# Nanobody replacements against a DUF5615 family PIN-like protein

The target is a DUF5615 family PIN-like protein from Chloroflexota: MSAPRFLFDVHLHKEAARQLRLKGIDVLHVGDIDLQDAPDSQIMAYAIQDGRAMVTCDEGYARFHYTFAEQDITHYGIVYFRMEDQCQSISIIVREIETIAKAAADAADLQDQLWRVSL

The starting binder is a nanobody: QVQLVESGGGLVQAGDSLRLSCAASGRTFIFVSMGWFRQALGKEREFVAVIGPIPSVTYYTDSVKGRFTISRDNAKNTVYLQMNSLKPEDTAVYYCARIKRWRGDRPISESEVAYWGQGTQVTVSS

The two are predicted to dock like this:
């Protein structure tokens, strides 16, 4: 029923979030909610509370996935861009997030998943 | 393993206040919703209050709105229930609960509880 929703980490460019919103995808950037200086755990807690997939280039967020699985903690997805060059590219971010949003017909398809983006 | 330990229950008079505490183990407390349920003698366990990972996101059953306040201290891994203007009808065993899934603006059913505390008795005499 509900489409996936996303929260972008500080290292992803705000312009990528803007372009995705123009495509009808619900994306927040941590700067939109004044969390750009918050600890990673607080940002991740916000993503969980608001039912958003966390989009990041920081392996620390990817490691939350394994901790959550171990502790039976529900999360709404983590999308991890492994390569720093991908993280800095607006066009790659827009393309890959749009692909994920279209492939996940329901936000539940991202629930408790770690999506590692390569190439 | 998650452990939940309640404290602060007791015998009080109608109109009094009590503060319940629930200490949770582990380093993942900040990521989970926490709640309080209660069970009066001979009755089904009922939802009282829930608080999200973001402490400003809360929900209360109607009978306690304005009298009870749920809060959390993430540094201490502790959730609280401040109970003011207590009534004999509030007499129950109060249970702390770790919630598996909750995103706000609704009550919680028992099927959504991942872990229960042992409970603490609150008795309100008239």
């Amino acid at each position: 029923m509900s489409a996936p929703r996303f929260l972008f980490d500080v290292h992803l460019h705000k312009e990528a979030a803007r372009q995705l919103r123009l495509k009808g995808i619900d994306v927040l950037h941590v700067g939109d909610i004044d969390l750009q200086d918050a600890p990673d755990s607080q940002i991740m807690a916000y993503a969980i509370q608001d039912g958003r997939a966390m989009v990041t280039c920081d392996e620390g967020y990817a490691r939350f996935h394994y901790t959550f699985a171990e502790q039976d903690i529900t999360h709404y997805g983590i999308v991890y861009f492994r390569m720093e060059d991908q993280c800095q590219s607006i066009s790659i971010i827009v393309r890959e997030i749009e692909t994920i949003a279209k492939a996940a017909a329901d936000a539940a398809d991202l629930q408790d998943q770690l999506w590692r983006v390569s190439l | 393993q998650v452990q939940l330990v309640e404290s602060g229950g007791g015998l009080v008079q109608a109109g009094d206040s009590l503060r319940l505490s629930c200490a949770a183990s582990g380093r993942t407390f900040i990521f989970v919703s926490m709640g309080w349920f209660r069970q009066a003698l001979g009755k089904e366990r009922e939802f009282v209050a829930v608080i999200g990972p973001i402490p400003s996101v809360t929900y209360y059953t109607d009978s306690v709105k304005g009298r009870f306040t749920i809060s959390r201290d993430n540094a201490k891994n502790t959730v609280y229930l401040q109970m003011n203007s207590l009534k004999p009808e509030d007499t129950a065993v109060y249970y702390c609960a770790r919630i598996k899934r909750w995103r706000g603006d609704r009550p919680i059913s028992e099927s959504e509880v991942a872990y229960w505390g042992q409970g603490t008795q609150v008795t309100v005499s008239s």

The site comprises target helix residues S41, Q42, M44, A45, Y46, I48, Q49, D50, F64, T67, F68, E70 and Q71, and loop residues G51, D72, I73, T74, Y76 and Q111. Numbering runs sequentially along each chain, without an antibody scheme. All structures and binding outcomes here are computed, not measured.

Every replacement is made in the binder, and each mutant is built from and compared with the best design so far.

## 1. R101→Q and R103→L

With R101→Q and R103→L in CDR3, predicted binding is improved. Q101 keeps the arginine's contact with target T74 and adds hydrogen bonds to Y76 and Q111. L103 still rests against target Y76, giving up a backbone hydrogen bond to Q49 but removing a positive charge near target R5. Binder R98 also gains a hydrogen bond to the target's D72 backbone.

Reduced repulsion and new hydrogen bonds may both help, although neither replacement is tested alone. Both are carried forward.

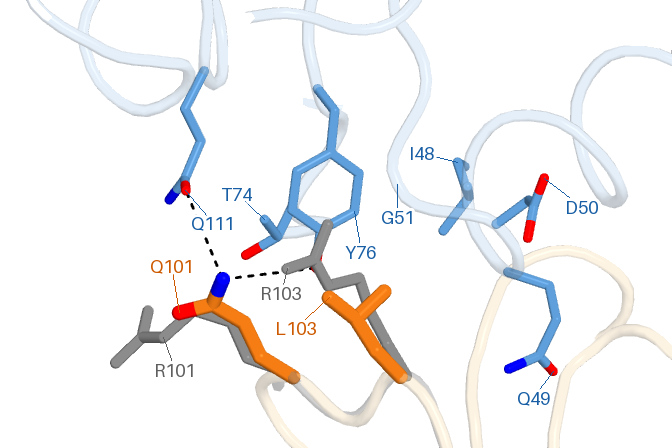
R101→Q and R103→L near target Q49, G51, T74, Y76 and Q111, with old side chains gray, new ones orange and target residues blue. In every panel, a dashed line is a polar contact in that particular model; a bond that most other predictions lack is treated as absent in the text.

## 2. F31→M

F31→M in CDR1 greatly reduces predicted binding. F31 nestles among target S41, M44, A45, I48, F64 and F68, a largely hydrophobic patch. With methionine, no reliable binding arrangement emerges. A flexible chain probably cannot substitute for the broad, rigid ring, so F31 stays.

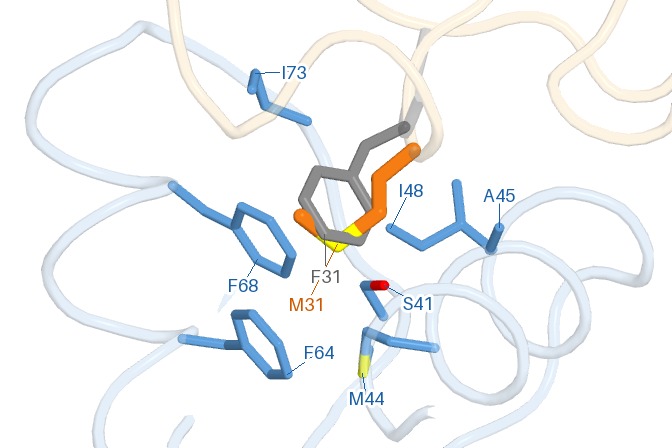
F31→M with target S41, M44, A45, I48, F64 and F68.

## 3. I30→D and V32→Y

The CDR1 pair I30→D and V32→Y is strongly disfavored by the calculation. I30 touches target S41 and V32 touches target I73, but the mutant cannot be placed with confidence. The new charge, the bulky ring or both could be responsible, and neither is kept.

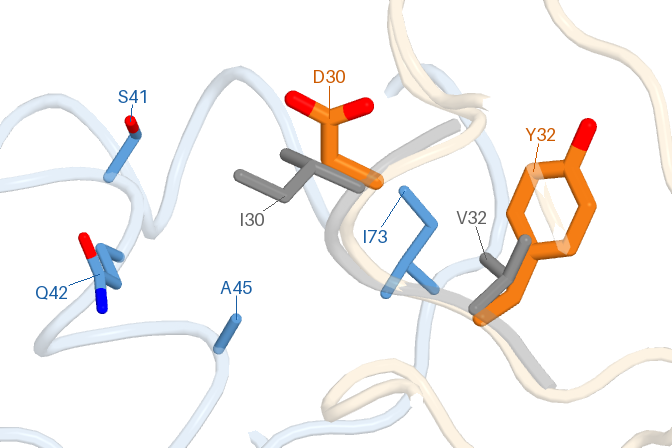
I30→D and V32→Y beside target S41, Q42, A45 and I73.

## 4. I30→L

Predicted affinity falls sharply with I30→L. Leucine lies against target S41 just as isoleucine does, so the contacts do not explain the loss. The mutant is discarded, showing that even an exchange between isomers can be costly.

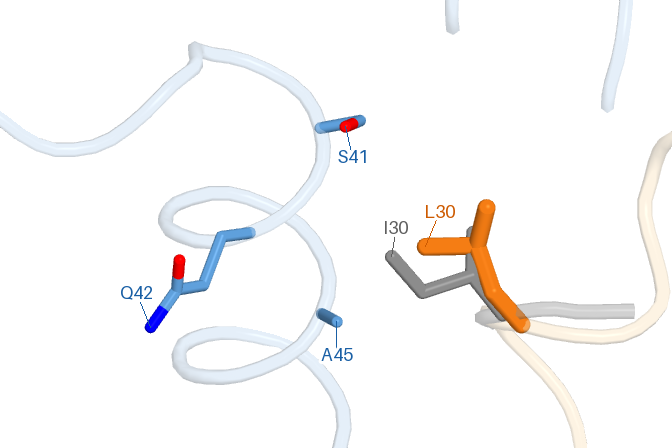
I30→L near target S41, Q42 and A45.

## 5. I54→G

With I54→G in CDR2, the modelled interface deteriorates markedly. I54 leans on target Y46 and Q49, and its backbone hydrogen-bonds to Q49. Glycine only grazes Q49, and binder R98 loses its bond to the target's D72 backbone. Removing the side chain probably costs nonpolar contact and loosens the loop. I54 is retained.

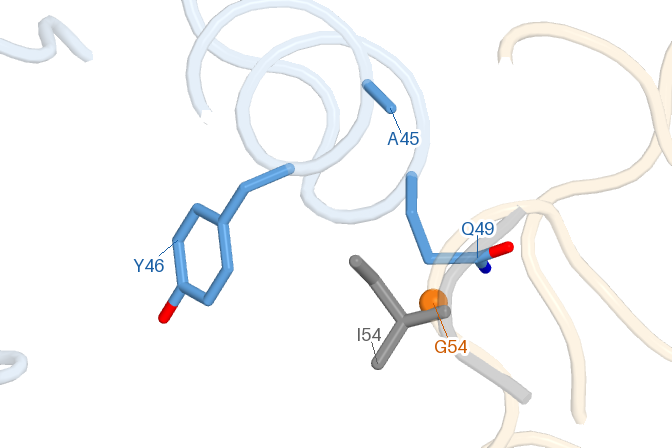
I54→G beside target A45, Y46 and Q49.

## 6. R98→F

R98→F in CDR3 is predicted to diminish binding severely. Arginine donates hydrogen bonds to the backbone of target Q71 and D72. Phenylalanine contacts target I73 instead, while binder I30 loses touch with target S41. Backbone carbonyls need a donor that the ring cannot supply, which likely explains the loss. R98 stays.

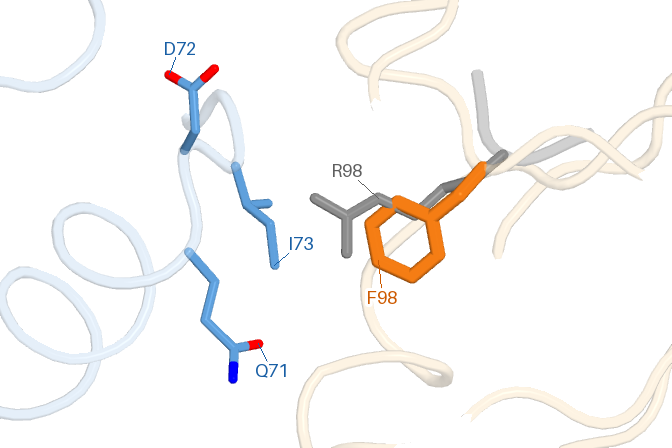
R98→F with target Q71, D72 and I73.

## 7. F31→L and Q101→P

Combining F31→L with Q101→P greatly reduces predicted binding. The mutant has no dependable modelled complex. Leucine offers the target's hydrophobic patch less surface, while proline constrains CDR3 and lacks the amide that bonds to target Y76 and Q111. Their effects cannot be separated, and both are dropped.

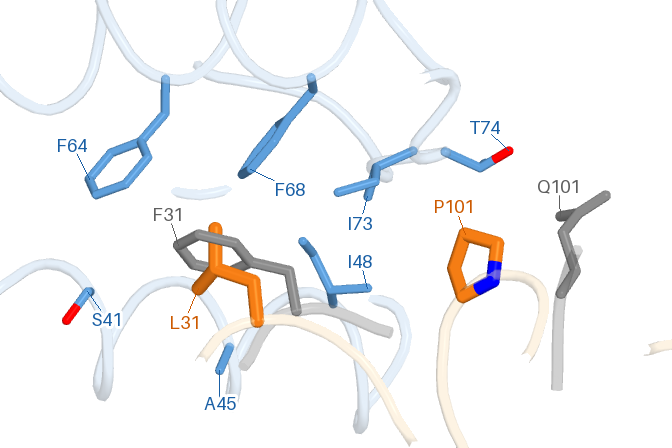
F31→L and Q101→P with target I48, F64, F68, I73 and T74.

## 8. I30→E

The modelled interface improves with I30→E. Where isoleucine sits against target S41, glutamate only brushes S41 and A45. Binder I54 gains contact with target A45, although binder Q101 loses its hydrogen bond to target Y76.

Glutamate forms no salt bridge, and the contacts offer no clear explanation. This position may be exposed enough to suit a long polar side chain. E30 joins Q101 and L103 in the best design so far.

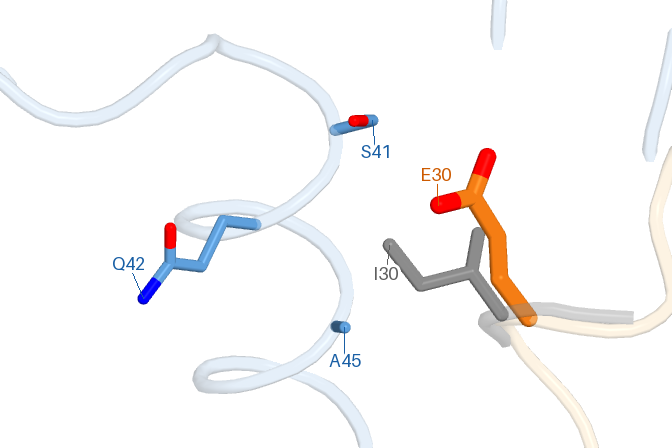
I30→E near target S41, Q42 and A45.

## 9. V57→S and R98→K

Predicted affinity drops steeply with V57→S in CDR2 and R98→K in CDR3. S57 preserves valine's contact with target Q49 and adds a hydrogen bond to it, but binder I54 loses its own backbone bond to Q49. K98 scarcely reaches target Q71 and makes neither of arginine's bonds to the Q71 and D72 backbone.

Positive charge alone may be insufficient without arginine's branched donor group, though S57 could share the blame. Neither replacement is kept.

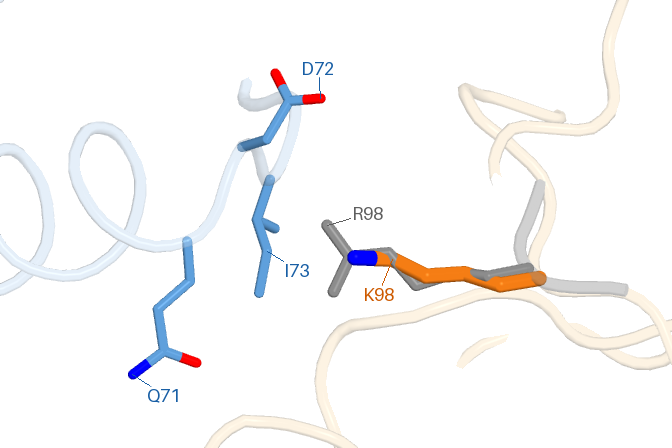
R98→K with target Q71, D72 and I73.

## 10. T28→G

T28→G in CDR1 is predicted to boost binding. Threonine contacts target Q71 and I73, whereas glycine only skims I73. The neighboring binder residue R27, however, now settles against Q71 and forms a backbone hydrogen bond to it. Glycine's small size and backbone freedom may allow this closer approach. G28 is carried forward.

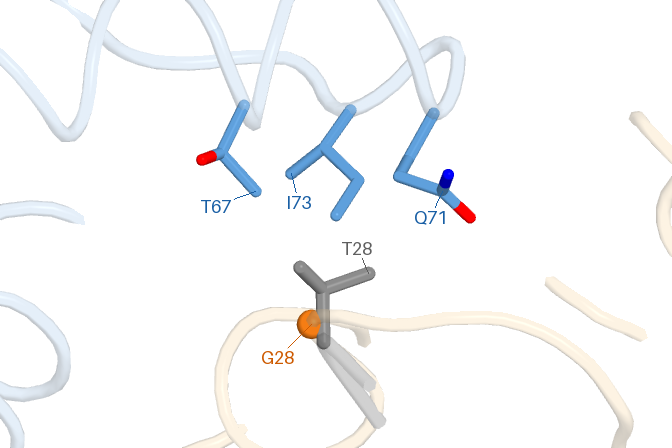
T28→G near target T67, Q71 and I73.

## 11. F31→L and P53→I

The calculation strongly disfavors F31→L together with P53→I in CDR2. F31 covers the target's hydrophobic patch and P53 lies against target A45 and Q49, but the mutant's position on the target is uncertain. Losing the aromatic ring is again a plausible cause, and losing proline's rigidity may contribute. Both original residues remain.

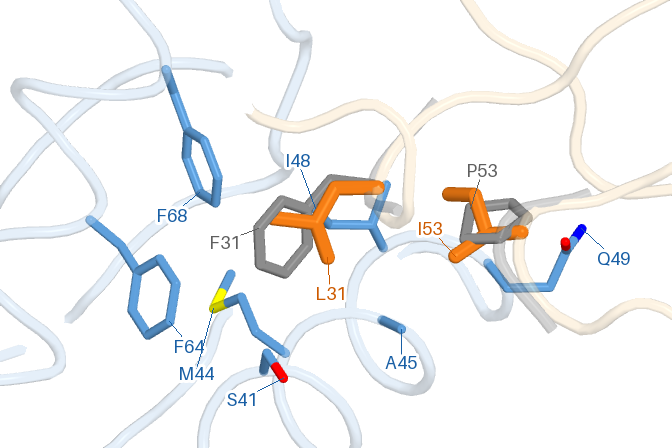
F31→L and P53→I with target M44, A45, I48, Q49, F64 and F68.

## 12. L103→Y

Predicted binding is reduced by L103→Y. In the best design so far, leucine contacts target G51 and Y76, and tyrosine meets the same residues. The larger ring gains no new partner, but the contacts do not reveal why it fares worse. L103 is retained.

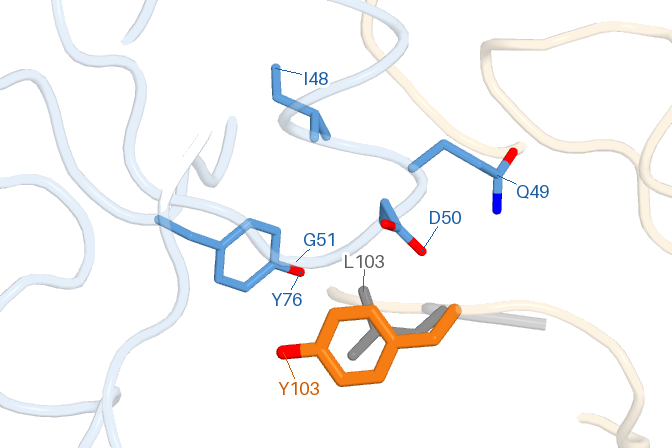
L103→Y near target Q49, G51 and Y76.

## 13. G28→S

With G28→S, predicted affinity falls. Serine lightly touches target Q71 as well as I73. Binder R27 trades a salt bridge with target E70 for one with D72 and loses its backbone hydrogen bond to Q71, while binder P53 loses contact with target A45.

That backbone bond is also absent with threonine, suggesting that even a small side chain here shifts the loop. G28 stays.

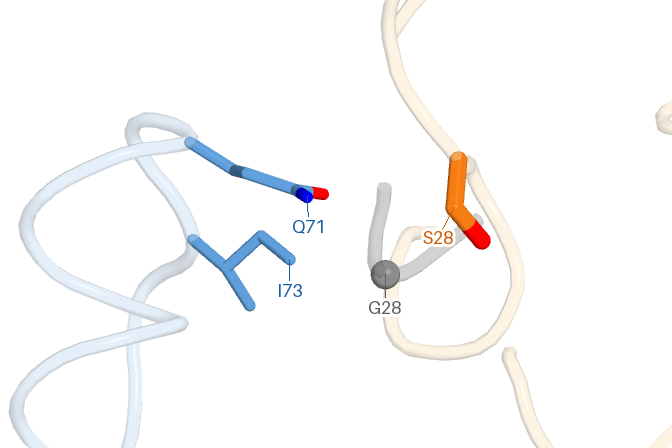
G28→S beside target Q71 and I73.

## 14. F31→I and V32→F

F31→I with V32→F causes a large fall in predicted affinity. The calculation finds no trustworthy arrangement for the complex. Isoleucine may underfill the target patch around F64 and F68, and phenylalanine may crowd target I73, where valine fits. Moving the ring one position along evidently does not compensate, and neither replacement is kept.

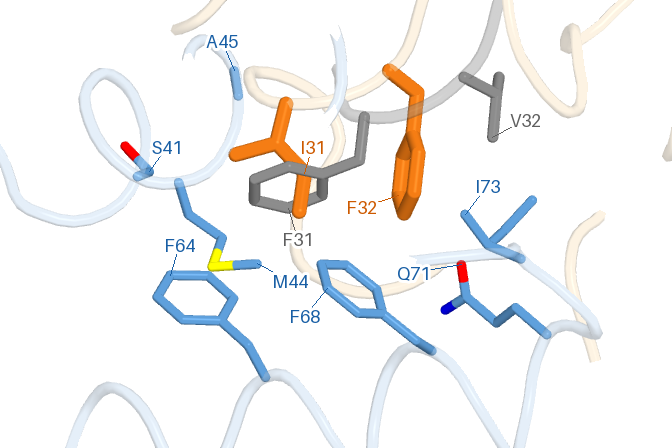
F31→I and V32→F with target M44, F64, F68, Q71 and I73.

## 15. V57→Y

V57→Y leaves predicted binding essentially unchanged. Both side chains rest against target Q49, so this position seems to have room for a ring without profiting from it. V57 is retained.

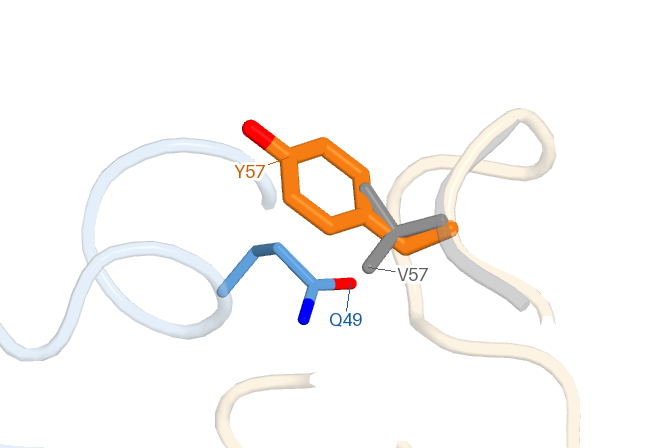
V57→Y beside target Q49.

## What this target wants from a binder

The best design overall is mutant 10, carrying T28→G, I30→E, R101→Q and R103→L: QVQLVESGGGLVQAGDSLRLSCAASGRGFEFVSMGWFRQALGKEREFVAVIGPIPSVTYYTDSVKGRFTISRDNAKNTVYLQMNSLKPEDTAVYYCARIKQWLGDRPISESEVAYWGQGTQVTVSS

Its interface is modelled with confidence, and predicted binding is greatly improved over the start.

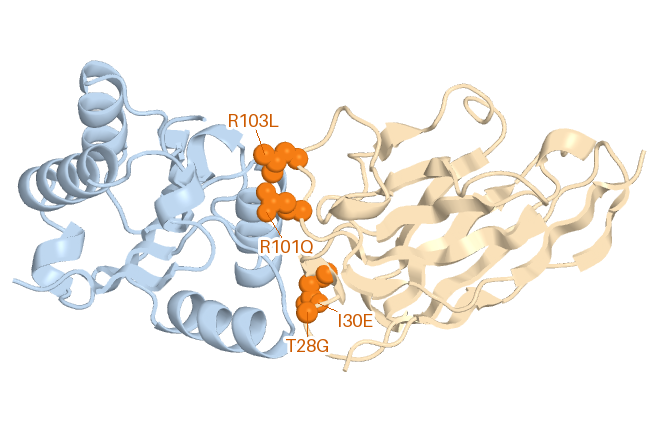
The final complex, with the target pale blue, the binder pale orange and side chains that differ from the start as orange spheres.

The predictions favor an interface built around binder F31, I54 and R98, each costly to replace on its own. Position 31 calls for an aromatic ring against target M44, I48, F64 and F68. Position 54 suits a hydrophobic side chain along target A45, Y46 and Q49. Position 98 favors arginine, donating hydrogen bonds to the target's Q71 and D72 backbone.

Around this core, the calculation prefers glycine at binder position 28, with R27 engaging target E70 and Q71, and glutamate at 30. Glutamine at 101 and leucine at 103 are favored as a pair, reaching target Q111 and Y76 respectively. Binder K100 and Y115 add hydrogen bonds to target T74 and D72 but are untested, while position 57 accepts valine or tyrosine.

The predictions argue against nonaromatic residues at binder position 31, glycine at 54, phenylalanine at 98, serine or threonine at 28, leucine at 30 and tyrosine at 103. More tentatively, because these changes appear only in pairs, they discourage large rings at 32, replacing P53 and placing positive charge at 103 near target R5.